Editing a minibinder against an IclR-ED domain-containing protein

The target is an IclR-ED domain-containing protein from Hyphomicrobiales.

Target sequence: MPPPGAIISARGLLAEPRLAFSSIAEASVDLLAERTGDTVFAAVRAGGDALCVRRKAGSFPIKAFTIDLGARIPLGVGCGGLAMLAALPEEEADSIMAANAPRLASFTDLPPQALPRLVAEARARGHAVNVSRAPGVVAVGVAVRGADGALAGSLSVAAIESRLTPERIEQVARLLRTEARRIEKAQQPAARPEPEKGTG

Starting minibinder: MARFRISRDSARRFFVRFRFGPGWTVRIVLSRITGAILREFRRLIRRMVRRFGRGRSSDVDINDVDEQMRRRFAA

Computed backbone of the complex, before any changes:
């Protein structure tokens, strides 16, 4: 019969995917904050919500903290959540949006029909762009997938509008996609081991 | 219904805070004061006053916001 510690280990492994995404995303979040100079967020899906698991401000003196660490907002209200909806199967994204609809007016000024359109646009484009409810703040986001291709979370960048011209949005989207791919690769079972030294 | 406030936190950073949905706060933080940065921040504040001041029973005077900013930075 298996020891009790094996059961605890299995439960720890199930809890670790959330902690693993935050940990694996750390280097990418730091790099993106350094490269863009703006605020970077990592988030995971928690039911119908986006949960912010990491935030790093860049060097630009006007910081846009569109969500606090540990806060939850309905998927689609923030840019990271919008990117996550766009990465889900259409039927699942529609179900989440329908379930969230009764509480959505407390979080956004968007009319109900606007969110499905924004999701479709993000899906076609390969990244989400959204305008914050705080005027003059814009964000760009991408979804991150796990080793099985399922949604693992999102990365996003927020800044004041003058810093996110259409050209810069595309530039930031490319940086975000590069880091999302790095995180995806790091979660694959065949990912290269990381011994420090001693073997060639 | 969103309100904003310019404050200085314990790290001596000025910020504007919005409270939107339950448990959701957006903060804009100013960590350094130079002429160019202050002009950008003032432009942002004017956007916020236009967006939120138009729908309230008493209008927020943009010059009063600028004056509050000057007093806080001059101190």

All structures and outcomes described here were predicted by computation, and none was measured experimentally.

The first variant combined F20L and S31G. On the binder's first strand, F20 lay against target R133 and A134, while loop residue S31 hydrogen-bonded to the backbone of target P61. With these edits, predicted engagement was impaired, and the starting design remained the incumbent, the best so far. L20 kept both neighbours and gained a backbone hydrogen bond to R133, but G31 retained only the backbone-to-backbone link to P61. Losing the serine hydroxyl may have mattered, though neither edit was tested alone.

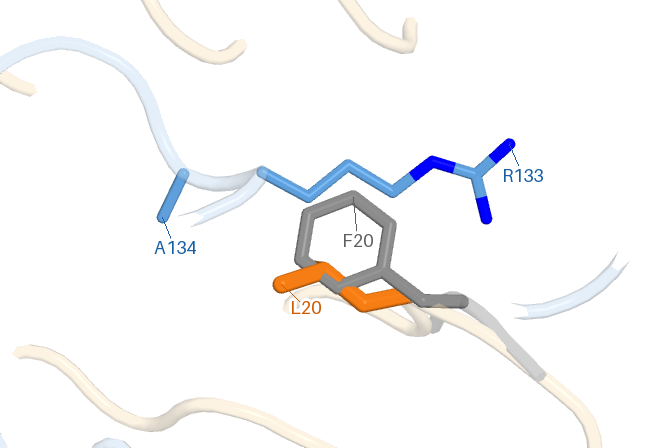
F20L beside target R133 and A134, with the old side chain gray, the new one orange and target residues blue. Throughout, dashed lines are the polar contacts of just the one model drawn; the description keeps to bonds found in a majority of the models.

L44S and R47S changed the binder's first helix, where L44 rested on target G136 and I160 and R47 formed a salt bridge with target E161. The predicted change in binding was a large decrease. Both serines only grazed the target, probably too short to replace either the hydrophobic contact or the charge pair.

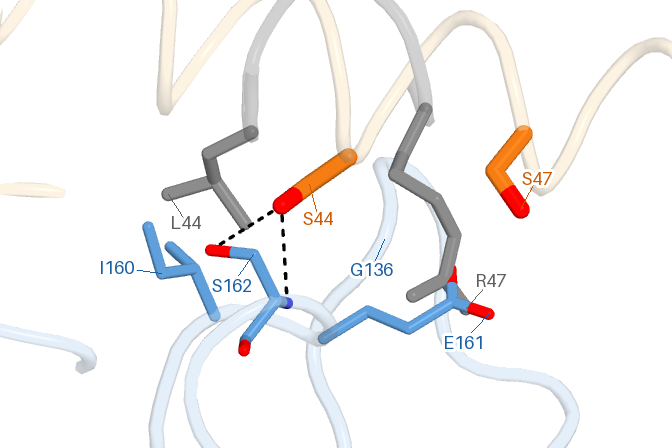
L44S and R47S near target G136, I160, E161 and S162, with the old binder laid onto the new pose.

Next came G21Y with R47K. Binder G21 made a backbone hydrogen bond with target S106, and R47 paired with E161. Compared with the incumbent, the edits produced far looser predicted binding. The variant could not be placed reliably on the target, so no contacts explained the result or separated the two edits.

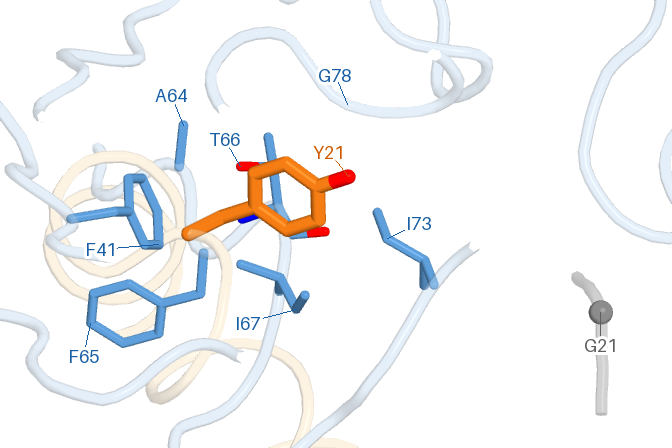
G21Y laid onto the earlier design's pose, with target F41, A64, F65, T66, I67, I73 and G78.

F20V shortened the side chain facing target R133 and A134, and R27E reversed a charge on the binder's second strand. R27 had paired backbones with target F65 and formed a salt bridge with target D68, but sat near the positive target R55. Introduced together, the edits were a predicted improvement, and this variant became the incumbent. V20 touched R133 and hydrogen-bonded to it through the backbone, E27 kept the F65 contacts, and binder W24 gained target I67 and R133. Relief of repulsion from R55 may have helped, although E27 now faced a like charge in D68. Neither edit could be credited alone.

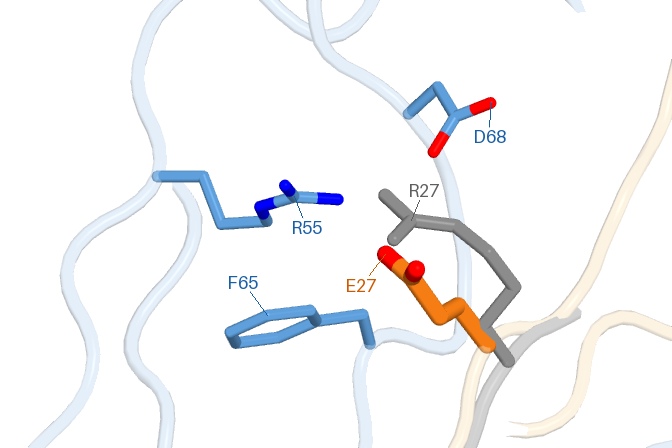
R27E among target R55, F65 and D68.

F41M replaced a ring on the binder's first helix that leaned on target I62. The binder bearing it was predicted to stick less well than the incumbent. M41 still reached I62, so the contacts did not explain the loss, but a flexible chain may cover that hydrophobic spot less snugly than a flat ring.

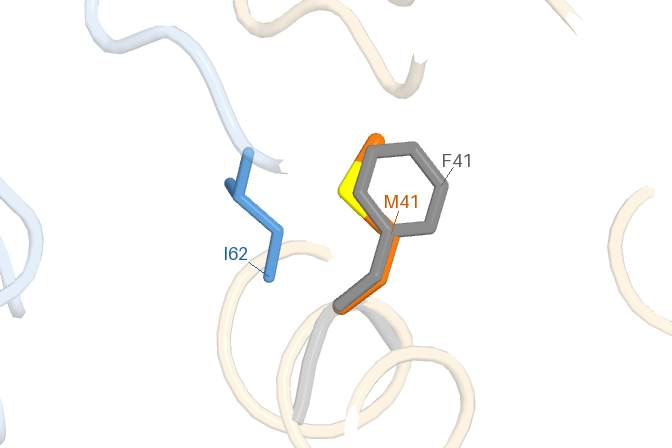
F41M next to target I62.

L44F was paired with R51N on the same helix. In the incumbent, L44 touched target G136, while R51 formed a salt bridge with target D109 and lay against P135, near R133. With both edits, modelled engagement was severely impaired. F44 reached target V137 and I160 as well, but N51 lost the salt bridge, and binder W24 lost I67 and R133. Crowding by the ring, the missing charge pair or both could have been responsible.

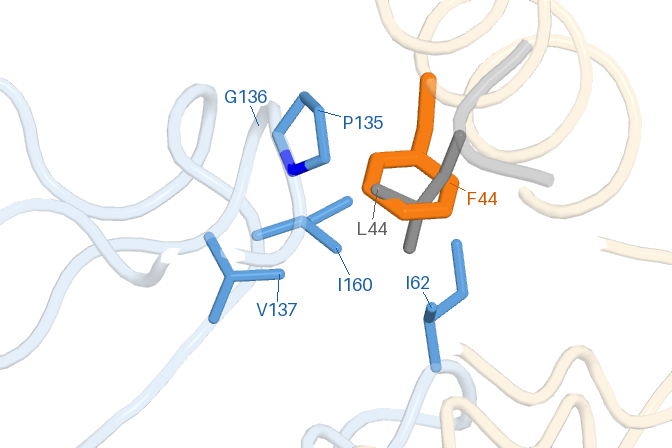
L44F among target I62, P135, G136, V137 and I160.

L44N and R51Q put amides at the same two binder positions, replacing the leucine on G136 and the arginine paired with D109. Predicted binding decreased sharply. N44 hydrogen-bonded to the G136 backbone and touched I160, while Q51 kept only P135. The new hydrogen bond apparently could not repay the combined loss of a hydrophobic side chain and a salt bridge.

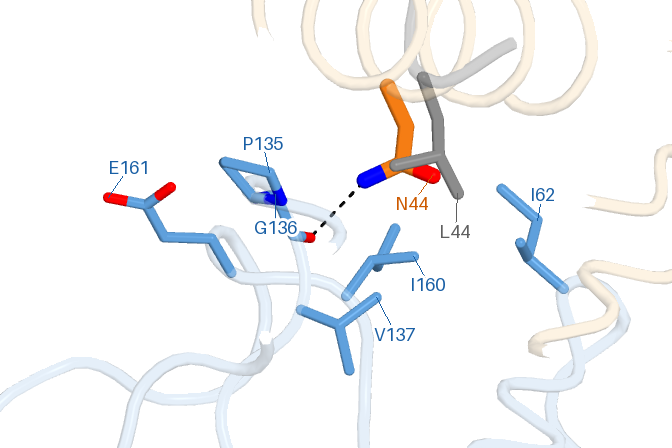
L44N among target I62, P135, G136, V137, I160 and E161.

V29E altered a residue on the binder's second strand that paired backbones with target K63 and lay against K63 and F65. It produced predicted binding about equivalent to the incumbent's and was not kept. E29 preserved those contacts without forming a salt bridge to the lysine. Backbone pairing, which either residue can supply, probably mattered most here.

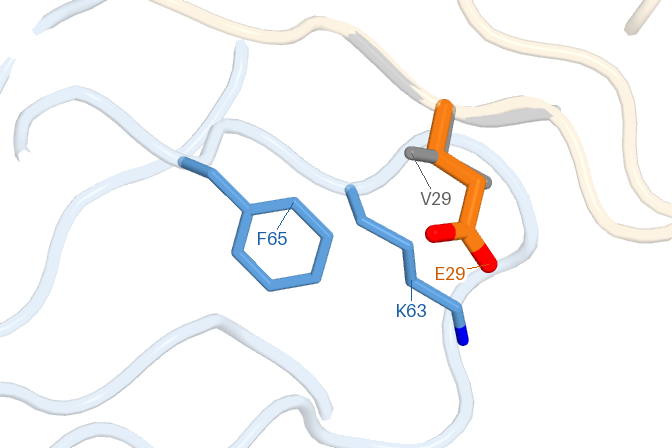
V29E beside target K63 and F65.

T25S was then combined with L44F. Binder strand residue T25 only brushed the target from F65 to D68, and L44 sat on G136. Introduced into the incumbent, the pair was a major setback for predicted binding. S25 remained peripheral, while F44 again added V137 and I160, and binder W24 and E27 lost their packing against R133 and F65, respectively. With R51 intact this time, suspicion fell on the ring, whose bulk may have disturbed the fit elsewhere.

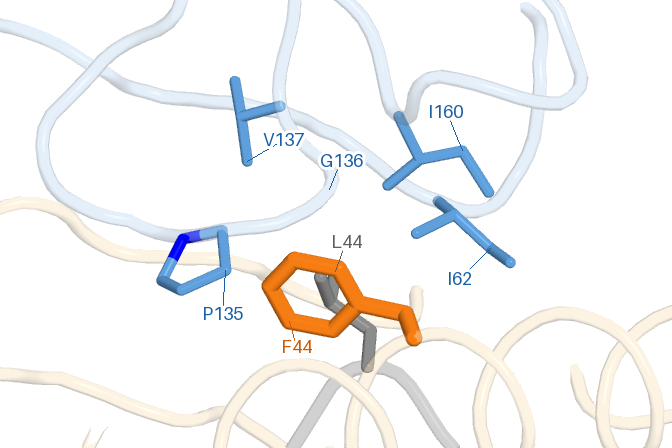
L44F with target I62, P135, G136, V137 and I160.

E27D and R32K each preserved a charge. Binder E27 ran alongside target F65, near D68, and loop residue R32 rested on target P61. The binder bearing both was predicted to stick about as well as the incumbent, which stayed. D27 and K32 kept the same partners, suggesting that exact side-chain length mattered little at either position.

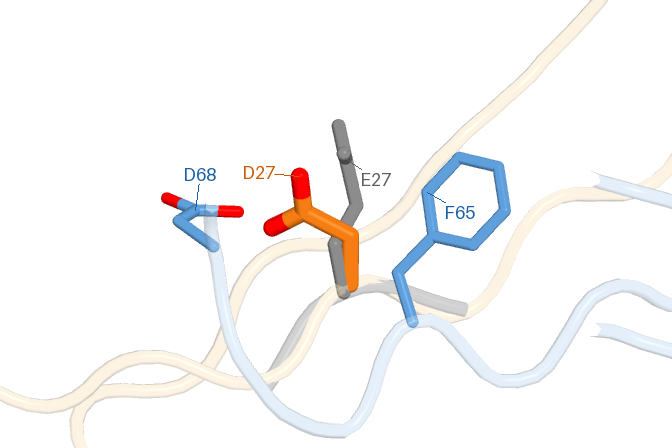
E27D beside target F65 and D68.

R32K was also tried alone, replacing the binder arginine that lay on P61. Predicted engagement was preserved, and the edit was not adopted. K32 touched the same proline, presumably because lysine and arginine both offer a long aliphatic stem.

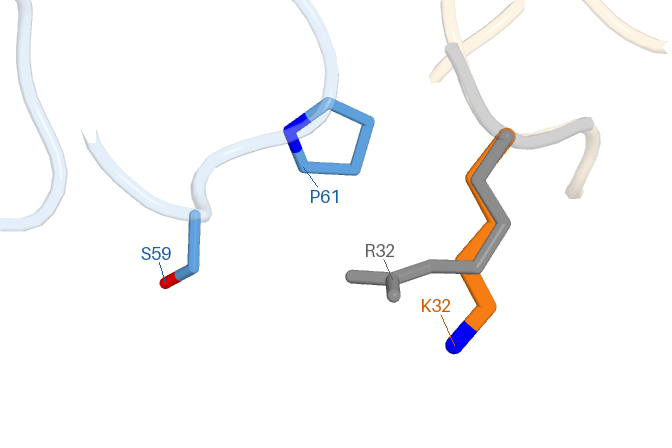
R32K near target S59 and P61.

T25S alone removed a methyl group from the binder residue skimming target F65 to D68. Predicted binding showed essentially no change, and the incumbent stood. S25 skimmed the same stretch. This pointed to L44F as the source of the large loss when the two were combined.

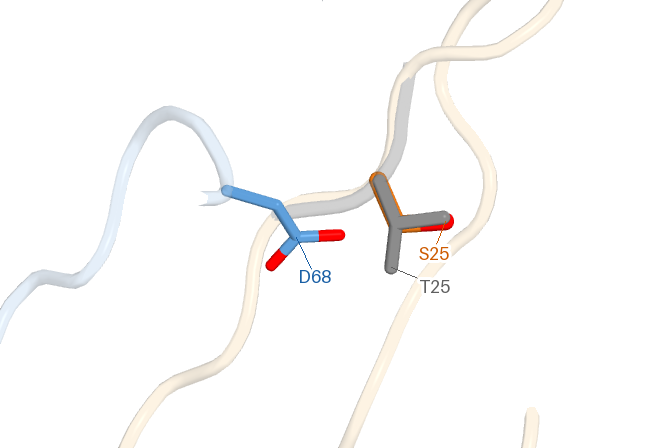
T25S near target D68.

L44V shortened the binder leucine that touched G136. Compared with the incumbent, it gave roughly equivalent modelled binding and was not carried forward. V44 rested on I160 instead. The site seemed to accept a modest aliphatic side chain, whereas every variant with an aromatic or polar residue there had fared much worse, albeit alongside other edits.

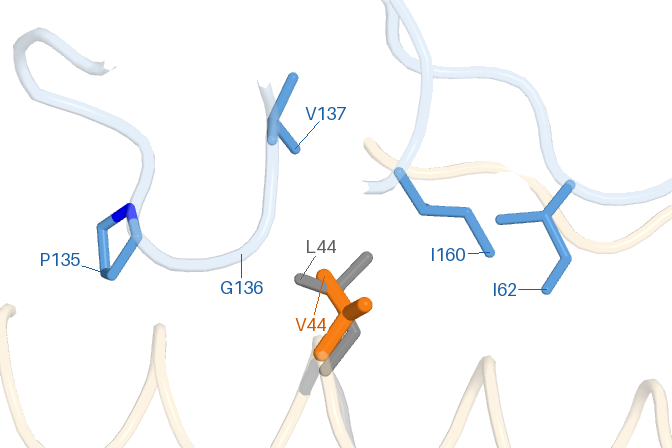
L44V among target I62, P135, G136, V137 and I160.

F73N changed a residue in the binder's second helix that had no stable contact with the target. The edit was a predicted improvement for binding and joined F20V and R27E in the new incumbent. N73 made no stable contact either, while binder L44 gained target V137 and binder V26 lost target A134. These small shifts did not explain the gain, which may have been an indirect effect on the binder itself.

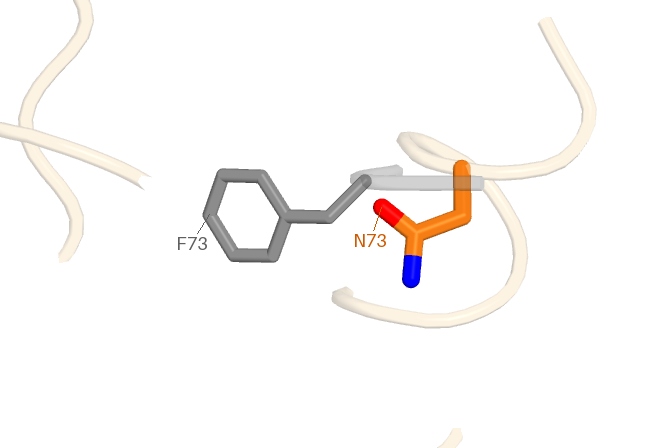
F73N, with no target residue close enough to be drawn.

S31V replaced the binder loop serine that held the P61 backbone through both its own backbone and its side chain. The resulting binder was predicted to stick far worse than the incumbent. V31 kept the backbone link and touched target K63, but had no hydroxyl to offer. Glycine had lacked it too, so that side-chain hydrogen bond was probably important.

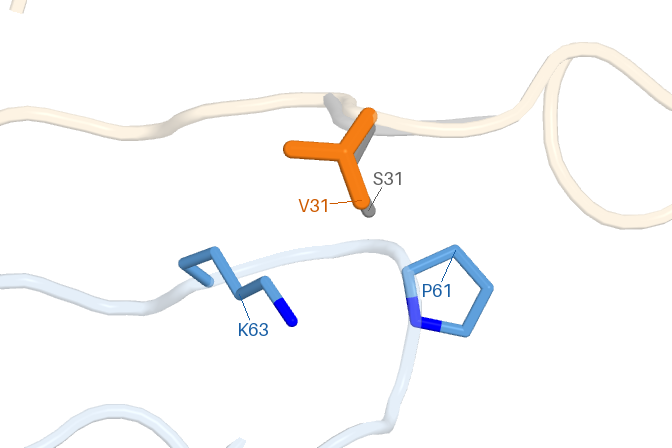
S31V beside target P61 and K63.

G23D added a charge in the loop between the binder's strands, where G23 made only glancing contact with target A71. With this edit, expected engagement was preserved, and the incumbent was retained. D23 found no steady partner, which probably explained the tolerance, although binder W24 lost its contact with I67.

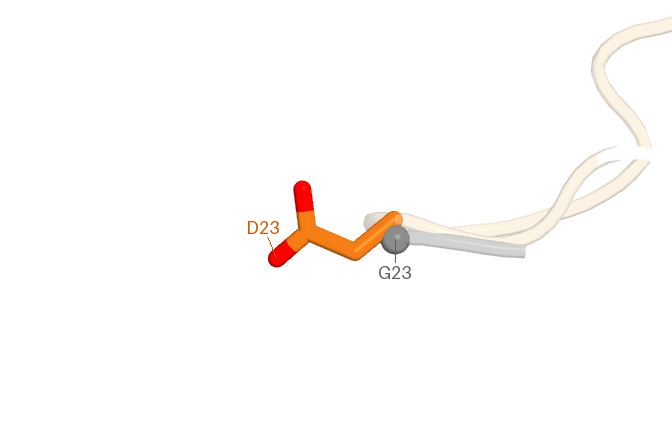
G23D, with no target residue near enough to be shown.

G23D and S31V were then combined, replacing the binder glycine near A71 and the serine bonded to P61. The computed change in binding was a large decrease. D23 again had no stable contact, and V31 lay against P61 and K63 without the side-chain hydrogen bond. Given the single-edit results, S31V was the likely cause.

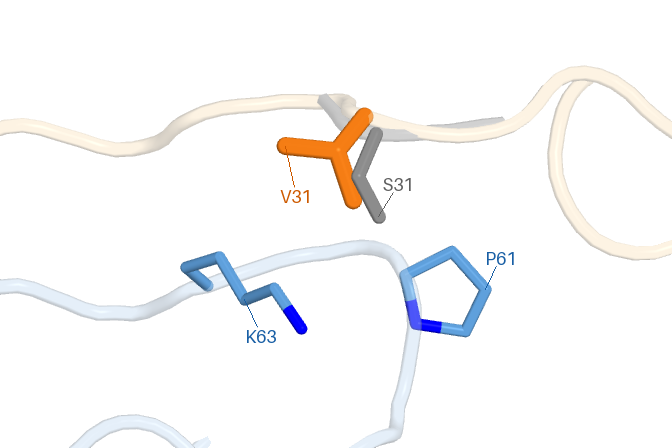
S31V with target P61 and K63.

G21Y was paired with V26I. In the incumbent, binder G21 was only just in reach of target S106, and strand residue V26 lay on target T66. Against that design, the pair produced looser predicted binding and was dropped. I26 kept T66, and Y21 touched target F107, T108 and D109, hydrogen-bonding to D109. However, binder V20 lost R133 and binder P22 lost F107. The tyrosine may have displaced its neighbours, though it was never tested alone.

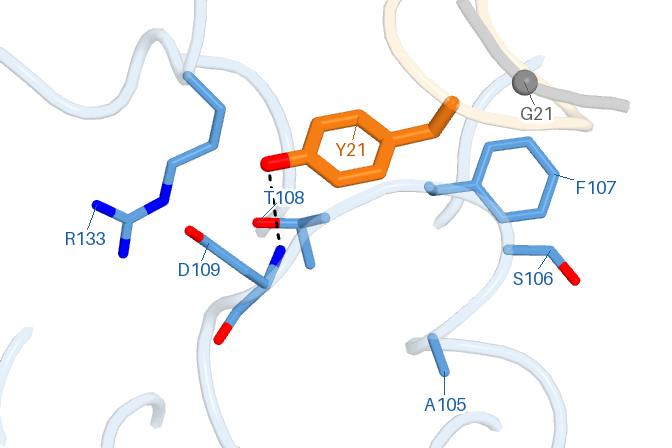
G21Y among target A105, S106, F107, T108, D109 and R133.

The best design overall carried F20V, R27E and F73N. It was predicted to bind far better than the starting design, with a confidently modelled interface.

Final sequence: MARFRISRDSARRFFVRFRVGPGWTVEIVLSRITGAILREFRRLIRRMVRRFGRGRSSDVDINDVDEQMRRRNAA

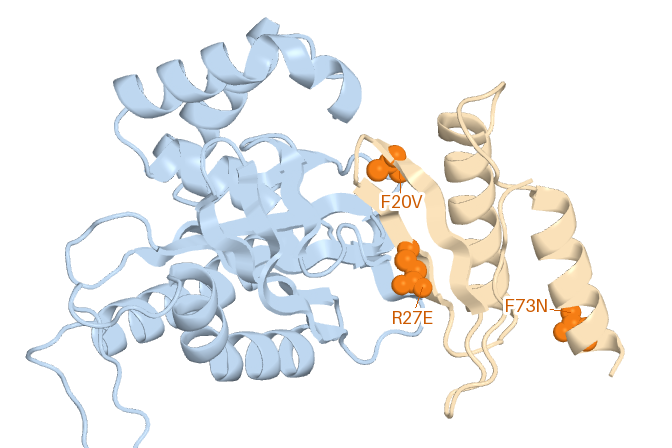
The whole final complex, with the target pale blue, the binder pale orange and side chains that differ from the start as orange spheres.

Against this target, the predictions favor a binder strand that pairs with the backbone of target K63 and F65 through positions 29 and 27, followed by a serine at 31 to hydrogen-bond to target P61. Binder position 27 accepts either acidic residue, and 23, 25, 29 and 32 tolerated the substitutions tried. In the final model, binder W24 lies among target I67, I73, V77, F107 and R133, binder I37 covers target F60 to I62, and binder R17 pairs with target D68, though none of these was edited. Valine at 20 and asparagine at 73 belong to the favored design, with the reasons uncertain.

Along the binder's first helix, the predictions favor phenylalanine at 41 against target I62, and leucine or valine at 44 near target G136 and I160. They also support keeping binder R47 and R51 opposite target E161 and D109, although both were only changed alongside other edits. They argue against losing the hydroxyl at 31, against methionine at 41 and against an aromatic residue at 44, and more tentatively against a polar residue at 44 or tyrosine at 21. Bulkier side chains often touched more of the target while predicted binding fell, so extra contact is worth little if it disturbs the existing fit.